Student: The target is an archaeal KH domain-containing protein, or possibly one domain of it: MKAPICNVCLKSDVLCSKCEEKLENGEISELEIEVSRTLKDLSSEYGSLRDSEILHVYDTENVVIIVTAEGDGAKVVGRSGEIVKKVAEEIDKSIRVVERSKDDRDVIKGLLSPAEVQSINTVFSPEGEYKKVVVSDEYEGKINLSEDEFEEIIEEITGTKYELSFE

The starting minibinder is: NEAEQEEDLPDKNTGLSEGEKKRKLRELAAREVEIMEDDIDEISPAEQRRMLRLAMRKILGLGSKAHLNFLWAAFLREKAKFLAARQ

This is the structural model for those sequences.
Amino acid sequence: MKAPICNVCLKSDVLCSKCEEKLENGEISELEIEVSRTLKDLSSEYGSLRDSEILHVYDTENVVIIVTAEGDGAKVVGRSGEIVKKVAEEIDKSIRVVERSKDDRDVIKGLLSPAEVQSINTVFSPEGEYKKVVVSDEYEGKINLSEDEFEEIIEEITGTKYELSFE
Amino acid sequence: NEAEQEEDLPDKNTGLSEGEKKRKLRELAAREVEIMEDDIDEISPAEQRRMLRLAMRKILGLGSKAHLNFLWAAFLREKAKFLAARQ
């Protein structure tokens, strides 16, 4: 299993100097460490976790988002969601698993579930270009991420600025 | 803060005898070798010793240089056994 902290730190009660520096600099969070270690512990029971890679863990108001490498989402969810249910119980928060696909639309769709993405339009402004993700306004208030949370997370995952629009 | 200096910190009140403390330090040494096992050659001796000091404080409440030196010697013995068995 790979994670935002090194293999030794996944198994340890303490952090090595490099991982400690990442925590102090804000490159990783206490929640990322806790989720990564919980998944490492579960990998003794669930073999699918041993081949998985965890890229990021985002704490949001309503949900914790685990971002995996492409193809690793199901390995972290487990059969009938049993792995993520155990992680959710340990951290006392709801969990959503999203894969980092090469196609940004797949990542956006995962983050905005159950909403359907109607279109993605390029917008040109004096401050630069960005992409507008259009979702029907019937989903406003039904997505477990705020507009700000979505926009921050998707930019960090993809390196591309997106704005969420309900139309 | 604890990354730069091996401070000689007072032990917490554990209620343990020195013999019991030494037994727990030997157990910790073996556990820490097992944790590092596949990566042990990639972790510098200085970093190994730092992580042992932090683990000793967190798990056992011990902070003295005397206990750290005992733990380090036990760790080096367990590391040598591990490396020999790997060959």
């Amino acid at each position: 299993m790979k994670a935002p902290i090194c293999n030794v730190c996944l198994k340890s009660d303490v952090l090595c100097s490099k991982c400690e520096e990442k925590l102090e600099n804000g490159e990783i969070s206490e929640l990322e460490i806790e989720v990564s270690r919980t998944l490492k512990d579960l990998s003794s029971e669930y073999g699918s976790l041993r081949d998985s890679e965890i890229l990021h863990v985002y704490d949001t108001e309503n949900v914790v988002i685990i971002v995996t490498a492409e193809g690793d989402g199901a390995k972290v969810v487990g059969r009938s969601g049993e792995i993520v249910k155990k992680v959710a119980e340990e951290i006392d928060k709801s969990i959503r698993v999203v894969e980092r696909s090469k196609d940004d639309r797949d990542v956006i769709k995962g983050l905005l579930s159950p909403a359907e993405v109607q279109s993605i339009n390029t917008v040109f402004s004096p401050e630069g270009e960005y992409k507008k993700v259009v979702v029907s306004d019937e989903y406003e208030g039904k997505i477990n991420l705020s507009e700000d949370e979505f926009e921050e997370i998707i930019e960090e995952i993809t390196g591309t600025k997106y704005e969420l629009s309900f139309e | 803060n604890e990354a730069e200096q091996e401070e000689d910190l007072p032990d917490k009140n554990t209620g343990l005898s020195e013999g019991e403390k030494k037994r727990k330090l030997r157990e910790l040494a073996a556990r820490e070798v097992e944790i590092m096992e596949d990566d042990i050659d990639e972790i510098s001796p200085a970093e190994q010793r730092r992580m042992l000091r932090l683990a000793m404080r967190k798990i056992l409440g011990l902070g003295s240089k005397a206990h750290l030196n005992f733990l380090w010697a036990a760790f080096l013995r367990e590391k040598a056994k591990f490396l020999a068995a790997r060959q």

Tutor: Nothing here is measured, and every structure and effect on binding is a computed prediction.

Student: How would the binder mutations Met36Ile and Leu54Val together change the interaction with the target?

Tutor: They are predicted to weaken it greatly. In the starting binder, Leu54 on helix 3 rests against the target's Val14, while Met36 on helix 2 only grazes the target's Val8. The variant cannot be placed reliably on the target, so its contacts are unknown. Valine may be too short to reach Val14, and both new residues are beta-branched, which suits helices less well, but neither can be singled out. The starting design remains our reference.

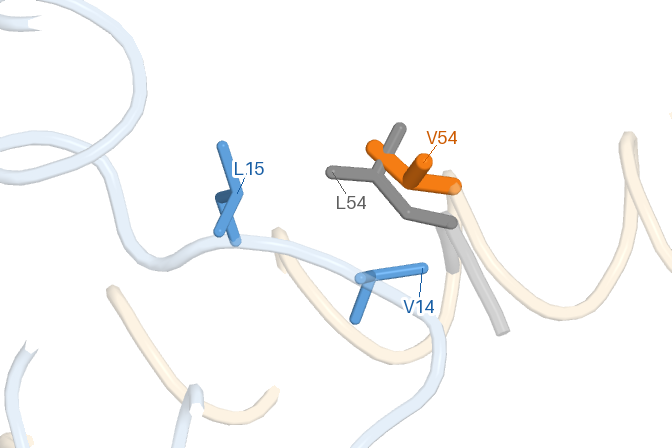
Binder mutation Leu54Val is shown near target Val14 and Leu15, with the old side chain gray, the new one orange and target residues blue. In every panel, a dashed line is a polar contact in that particular model; the text follows the consensus of the predictions, so the two can differ.

Student: Does Glu37Lys reduce the binder's affinity for the target?

Tutor: No, it raises the predicted affinity. Neither side chain at this helix 2 position keeps a contact with the target, but salt bridges appear elsewhere, from binder Asp38 to target Lys11 and from binder Arg50 to target Glu20. The effect seems indirect: a positive charge in this acidic stretch of the binder may ease local repulsion. The variant becomes the reference.

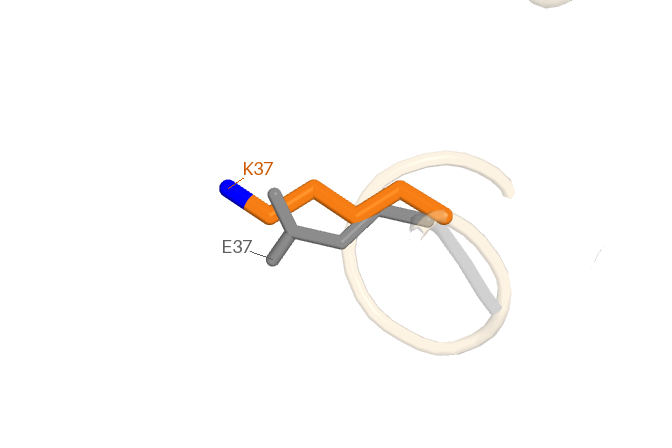
Binder mutation Glu37Lys is shown, with no target residue near enough to draw.

Student: How does combining Ile43Leu, Pro45Glu and Ala55Leu change affinity?

Tutor: It probably raises it, by prediction. In the binder's loop, Leu43 lies against target Val8, as isoleucine does. Binder position 45 has no lasting target contact before or after. On helix 3, Ala55 only brushes target Val14, whereas Leu55 meets both Asp13 and Val14. Meanwhile binder Ile35 loses target Ser12, and binder Arg50 loses its bridge to target Glu20. The credit cannot be divided from this variant, and all three mutations enter the reference.

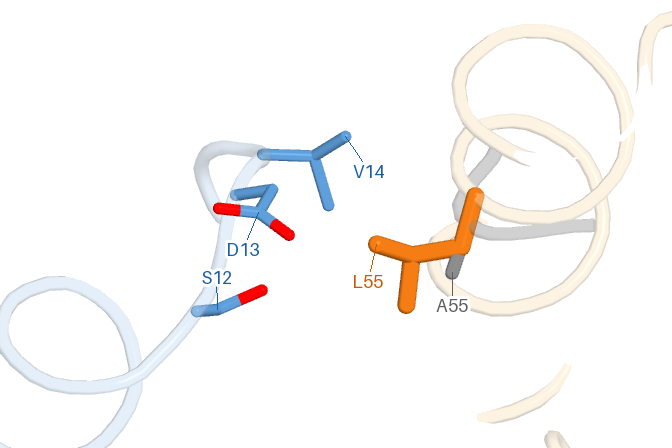
Binder mutation Ala55Leu is shown with target Ser12, Asp13 and Val14.

Student: If I leave Glu32Tyr with Leu43Ile off a test panel, would I miss a better binder?

Tutor: No, binding is expected to decline. Tyr32 on the binder's helix 2 hardly reaches target Ser12, just like the glutamate. Binder Ile43 keeps the contact with target Val8, and binder Arg50 regains its bridge to target Glu20. These contacts don't explain the decline. The reference is unchanged.

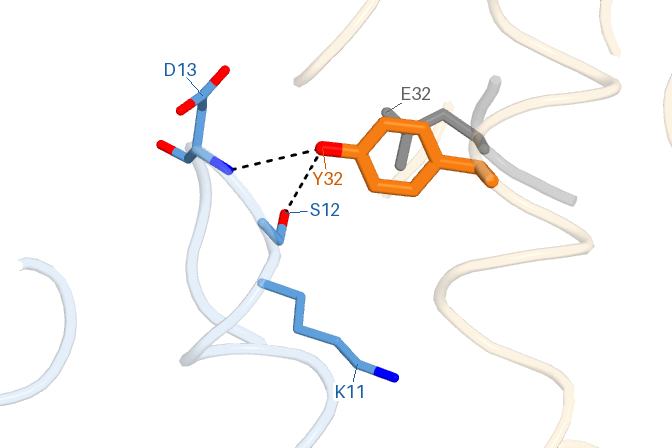
Binder mutation Glu32Tyr is shown with target Lys11, Ser12 and Asp13.

Student: Is the variant with Arg31Leu and Leu54Ile expected to keep, gain or lose binding?

Tutor: It is expected to lose a great deal. In the reference, Arg31 on helix 2 forms a salt bridge with target Asp13, and binder Leu54 covers target Val14. No dependable bound arrangement emerges for the variant. Leucine cannot supply the charge pair, and isoleucine may fit Val14 poorly. Both beta-branched replacements of Leu54 accompany large losses, though each comes with another mutation. We keep the reference.

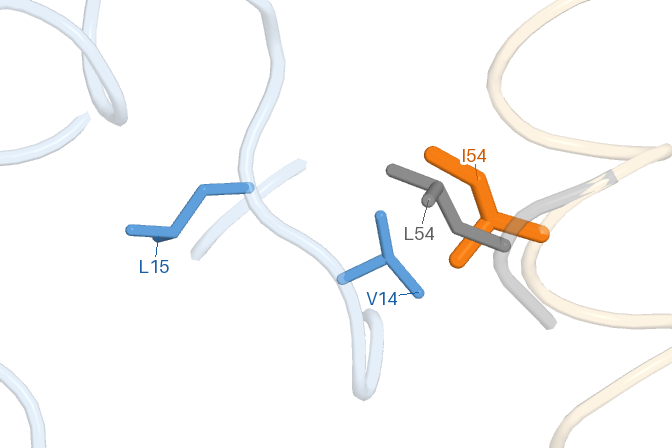
Binder mutation Leu54Ile is shown with target Val14 and Leu15.

Student: Does Leu55Ala on its own reduce affinity?

Tutor: No, modelled affinity seems steady. Alanine gives up leucine's packing against target Asp13 and Val14, retaining only a faint touch on Val14. In exchange, binder Ile35 regains target Ser12, and binder Arg50 pairs with target Glu20 again. This suggests the earlier gain owes more to Ile43Leu, Pro45Glu or both. With no clear improvement, the reference keeps Leu55.

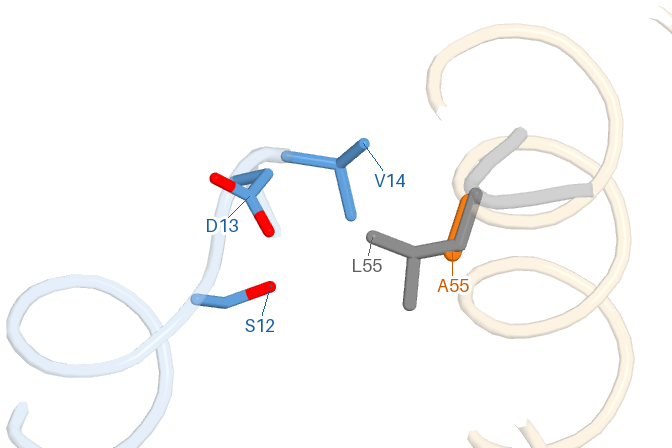
Binder mutation Leu55Ala is shown with target Ser12, Asp13 and Val14.

Student: How would Glu32Tyr together with Leu55Ala change the interaction?

Tutor: It would strengthen it, according to the prediction. Where glutamate scarcely meets target Ser12, binder Tyr32 now lies against it and hydrogen bonds to both the backbone and side chain of target Asp13. Binder Ala55 again only skims target Val14, while binder Ile35 and Ile59 gain contacts with target Ser12 and Asp13, respectively.

Since Leu55Ala alone is neutral, the tyrosine appears to supply the gain in this setting. Perhaps the small alanine leaves room for its ring and hydroxyl, although the earlier tyrosine variant also differs at position 43. Both mutations join the reference.

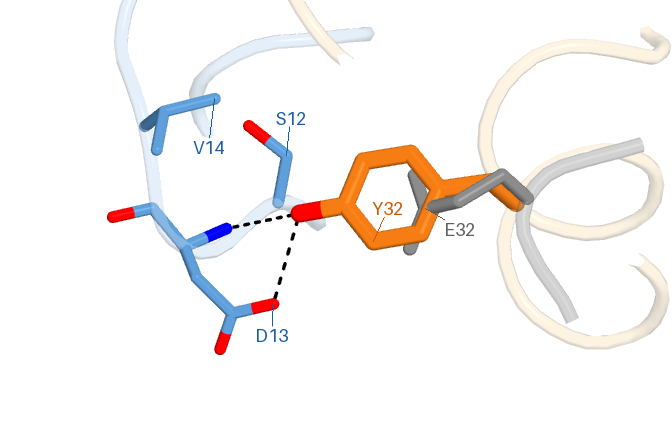
Binder mutation Glu32Tyr is shown with target Ser12, Asp13 and Val14.

Student: Does Leu43Glu with Met51Val reduce the binder's affinity?

Tutor: Yes, it sharply reduces the predicted affinity. Binder Leu43 contacts target Val8, and Met51 reaches from helix 3 across the target's Val8, Val14 and Cys16. The variant has no trustworthy placement. Plausibly, glutamate brings a charge onto a nonpolar patch while valine leaves that patch underfilled, but either could dominate. Neither is kept.

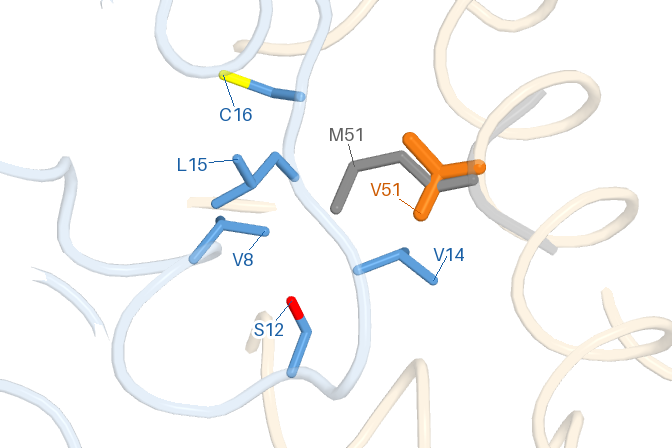
Binder mutation Met51Val is laid onto the reference's pose, with target Val8, Ser12, Val14, Leu15 and Cys16.

Student: How does Ile59Lys change affinity for the target?

Tutor: It probably leaves the computed affinity unchanged. Like isoleucine, lysine at this helix 3 position leans on target Asp13, and it adds a salt bridge there. Binder Lys58 also comes to rest against that aspartate. A charge pair near solvent often earns little, because both partners must give up water, and that may apply here. The reference retains Ile59.

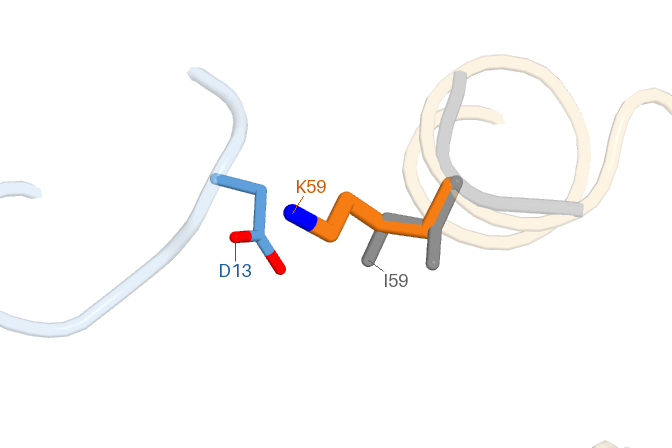
Binder mutation Ile59Lys is shown with target Asp13.

Student: Would leaving Met51Trp off the panel mean missing a better binder?

Tutor: No, predicted binding falls steeply. Binder Met51 fits among target Val8, Val14 and Cys16, and with tryptophan no convincing complex is found. As a lone mutation, this points directly to position 51. Hydrophobicity is apparently not enough: the flexible methionine likely follows a surface that a large, rigid ring cannot. Met51 stays.

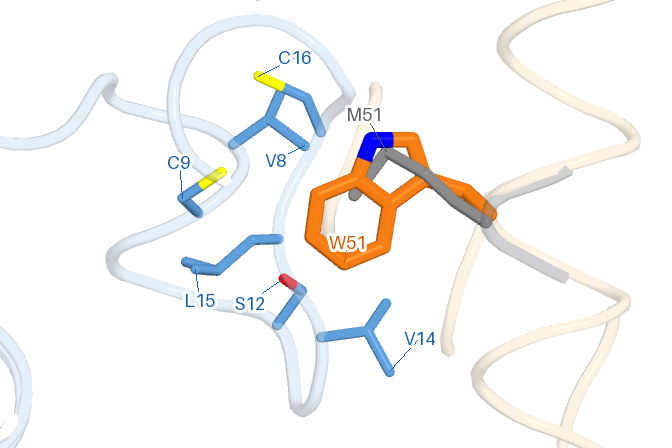
Binder mutation Met51Trp is laid onto the reference's pose, with target residues including Val8, Val14 and Cys16.

Student: Should I expect the Glu34Asp variant to keep, gain or lose binding?

Tutor: It is predicted to keep it. Either residue on the binder's helix 2 has only marginal contact with target Lys11. Shortening a peripheral side chain while preserving its charge seems to matter little, and the reference keeps Glu34.

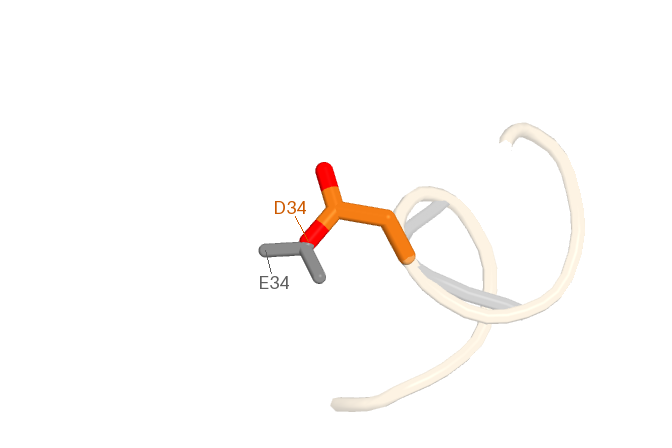
Binder mutation Glu34Asp is shown, with no target residue within drawing range.

Student: Does Leu43Pro reduce the binder's affinity?

Tutor: Yes, modelled affinity decreases. Leucine sits against target Val8, but proline hardly reaches it, and the salt bridge from binder Asp38 to target Lys11 disappears. Proline's short reach and constrained backbone may both uncover Val8 and reshape the binder's loop. Leu43 stays.

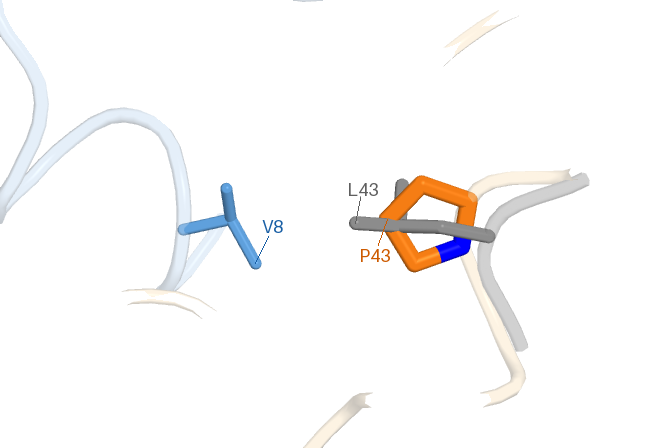
Binder mutation Leu43Pro is shown with target Val8.

Student: How would Tyr32Leu with Glu47Arg change the interaction?

Tutor: The prediction is a much weaker interaction. Binder Tyr32 contacts target Ser12 and hydrogen bonds to Asp13. Binder Glu47, on helix 3, lies against target Cys16 and hydrogen bonds to the backbone and side chain of Ser17. The variant's position is too uncertain to read contacts from. Leucine lacks tyrosine's hydroxyl, and arginine cannot accept hydrogen bonds as glutamate does, so either or both could be responsible. The reference stands.

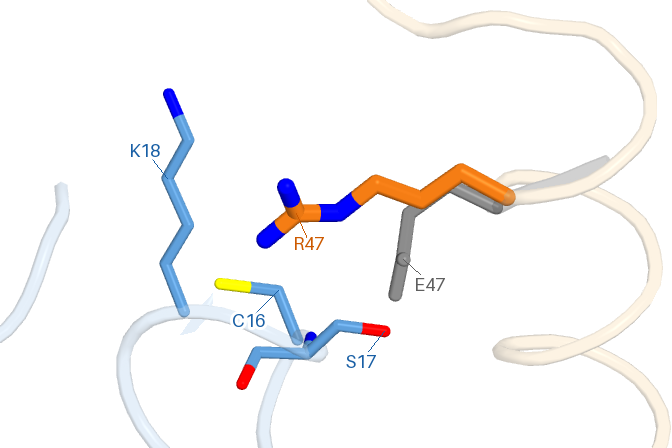
Binder mutation Glu47Arg is laid onto the reference's pose, with target Cys16, Ser17 and Lys18.

Student: How do Arg31Glu, Asp39Glu and Leu43Ile together change affinity?

Tutor: They probably lower it, going by the prediction. Binder position 31 trades a salt bridge with target Asp13 for a like charge beside it. In the binder's loop, Glu39 preserves aspartate's hydrogen bond and packing with target Asn7 and also reaches Val8, while Ile43 largely loses leucine's hold on Val8. Binder Tyr32 loses its bond to the target's Asp13 side chain and binder Asp38 its bridge to target Lys11, though binder Arg50 gains a hydrogen bond to target Ser17. Repulsion is a plausible cause, but it isn't isolated, and Leu43Ile also appears in an earlier declining variant. None is carried forward.

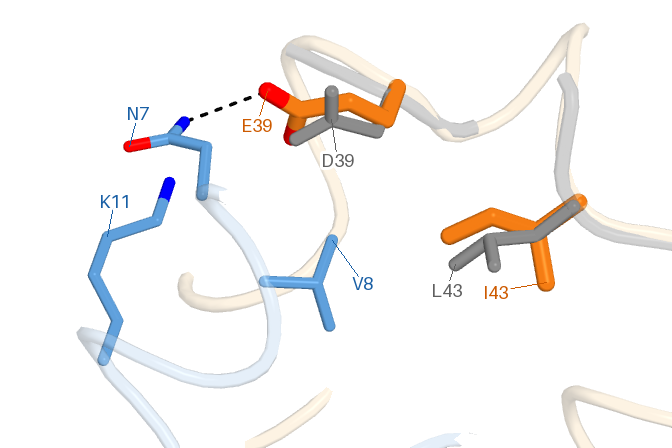
Binder mutations Asp39Glu and Leu43Ile are shown with target Asn7, Val8 and Lys11.

Student: Would I miss a better binder by leaving out Arg50Lys with Ala55Gly?

Tutor: No, binding is expected to drop severely. On the binder's helix 3, Arg50 hydrogen bonds to the backbone of target Leu15 and lies along Ser17, while Ala55 lightly touches target Val14. The variant yields no reliable binding geometry. Lysine keeps the charge but lacks arginine's reach and hydrogen bonding pattern, and glycine may loosen the helix. Their effects can't be separated, and neither is kept.

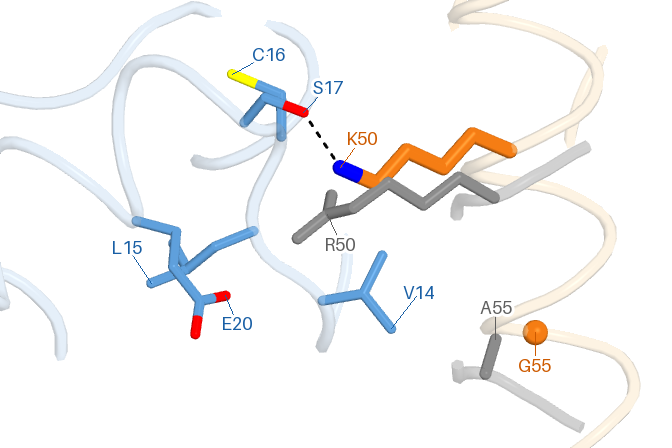
Binder mutations Arg50Lys and Ala55Gly are shown with target Val14, Leu15, Cys16, Ser17 and Glu20.

Student: Which design comes out best overall?

Tutor: The one carrying Glu32Tyr, Glu37Lys, Ile43Leu and Pro45Glu, with position 55 back at its original alanine. It is predicted to bind far better than the start, with a confidently modelled interface. Its sequence is: NEAEQEEDLPDKNTGLSEGEKKRKLRELAARYVEIMKDDIDELSEAEQRRMLRLAMRKILGLGSKAHLNFLWAAFLREKAKFLAARQ

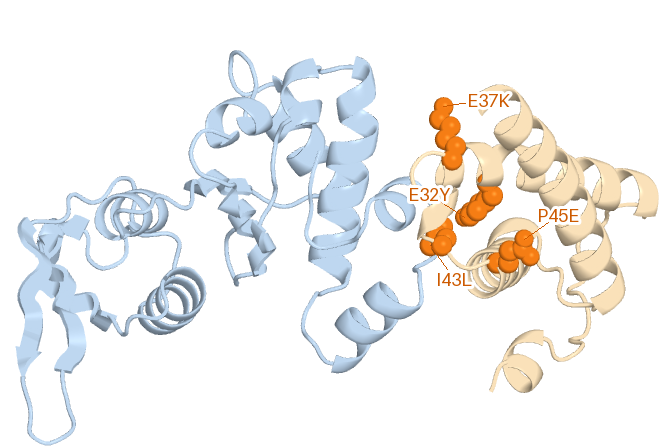
The whole final complex is shown with the target pale blue, the binder pale orange and side chains that differ from the start as orange spheres.

Student: So what does this target want from a binder?

Tutor: The predictions favor well-fitted nonpolar side chains over the target's Val8, Val14 and Cys16. The binder's flexible Met51 spans that patch, with Met36 and Leu43 on Val8 and Leu54 on Val14.

Around the patch, they favor matched polar partners. Target Asp13 takes a positive charge from binder Arg31, hydrogen bonds from Tyr32 and a backbone hydrogen bond from Lys58, with the tyrosine helping in the design that has Ala55 and Leu43. Binder Ile35 and Asp38 hold target Lys11, and binder Asp39 meets target Asn7. Binder Glu47 and Arg50 hydrogen bond to target Ser17 and the Leu15 backbone, respectively. Away from the contacts, lysine is favored over glutamate at binder position 37, while Glu34Asp and Ile59Lys at the edge make little difference.

The clearest things to avoid in the binder are tryptophan at 51 and proline at 43. Less certainly, because the mutations come in combinations, the predictions also disfavor beta-branched residues at 36, 43, 51 and 54, negative charge at 31 or 43, glycine at 55, and replacing the hydrogen bonding groups of Arg31, Tyr32, Glu47 or Arg50.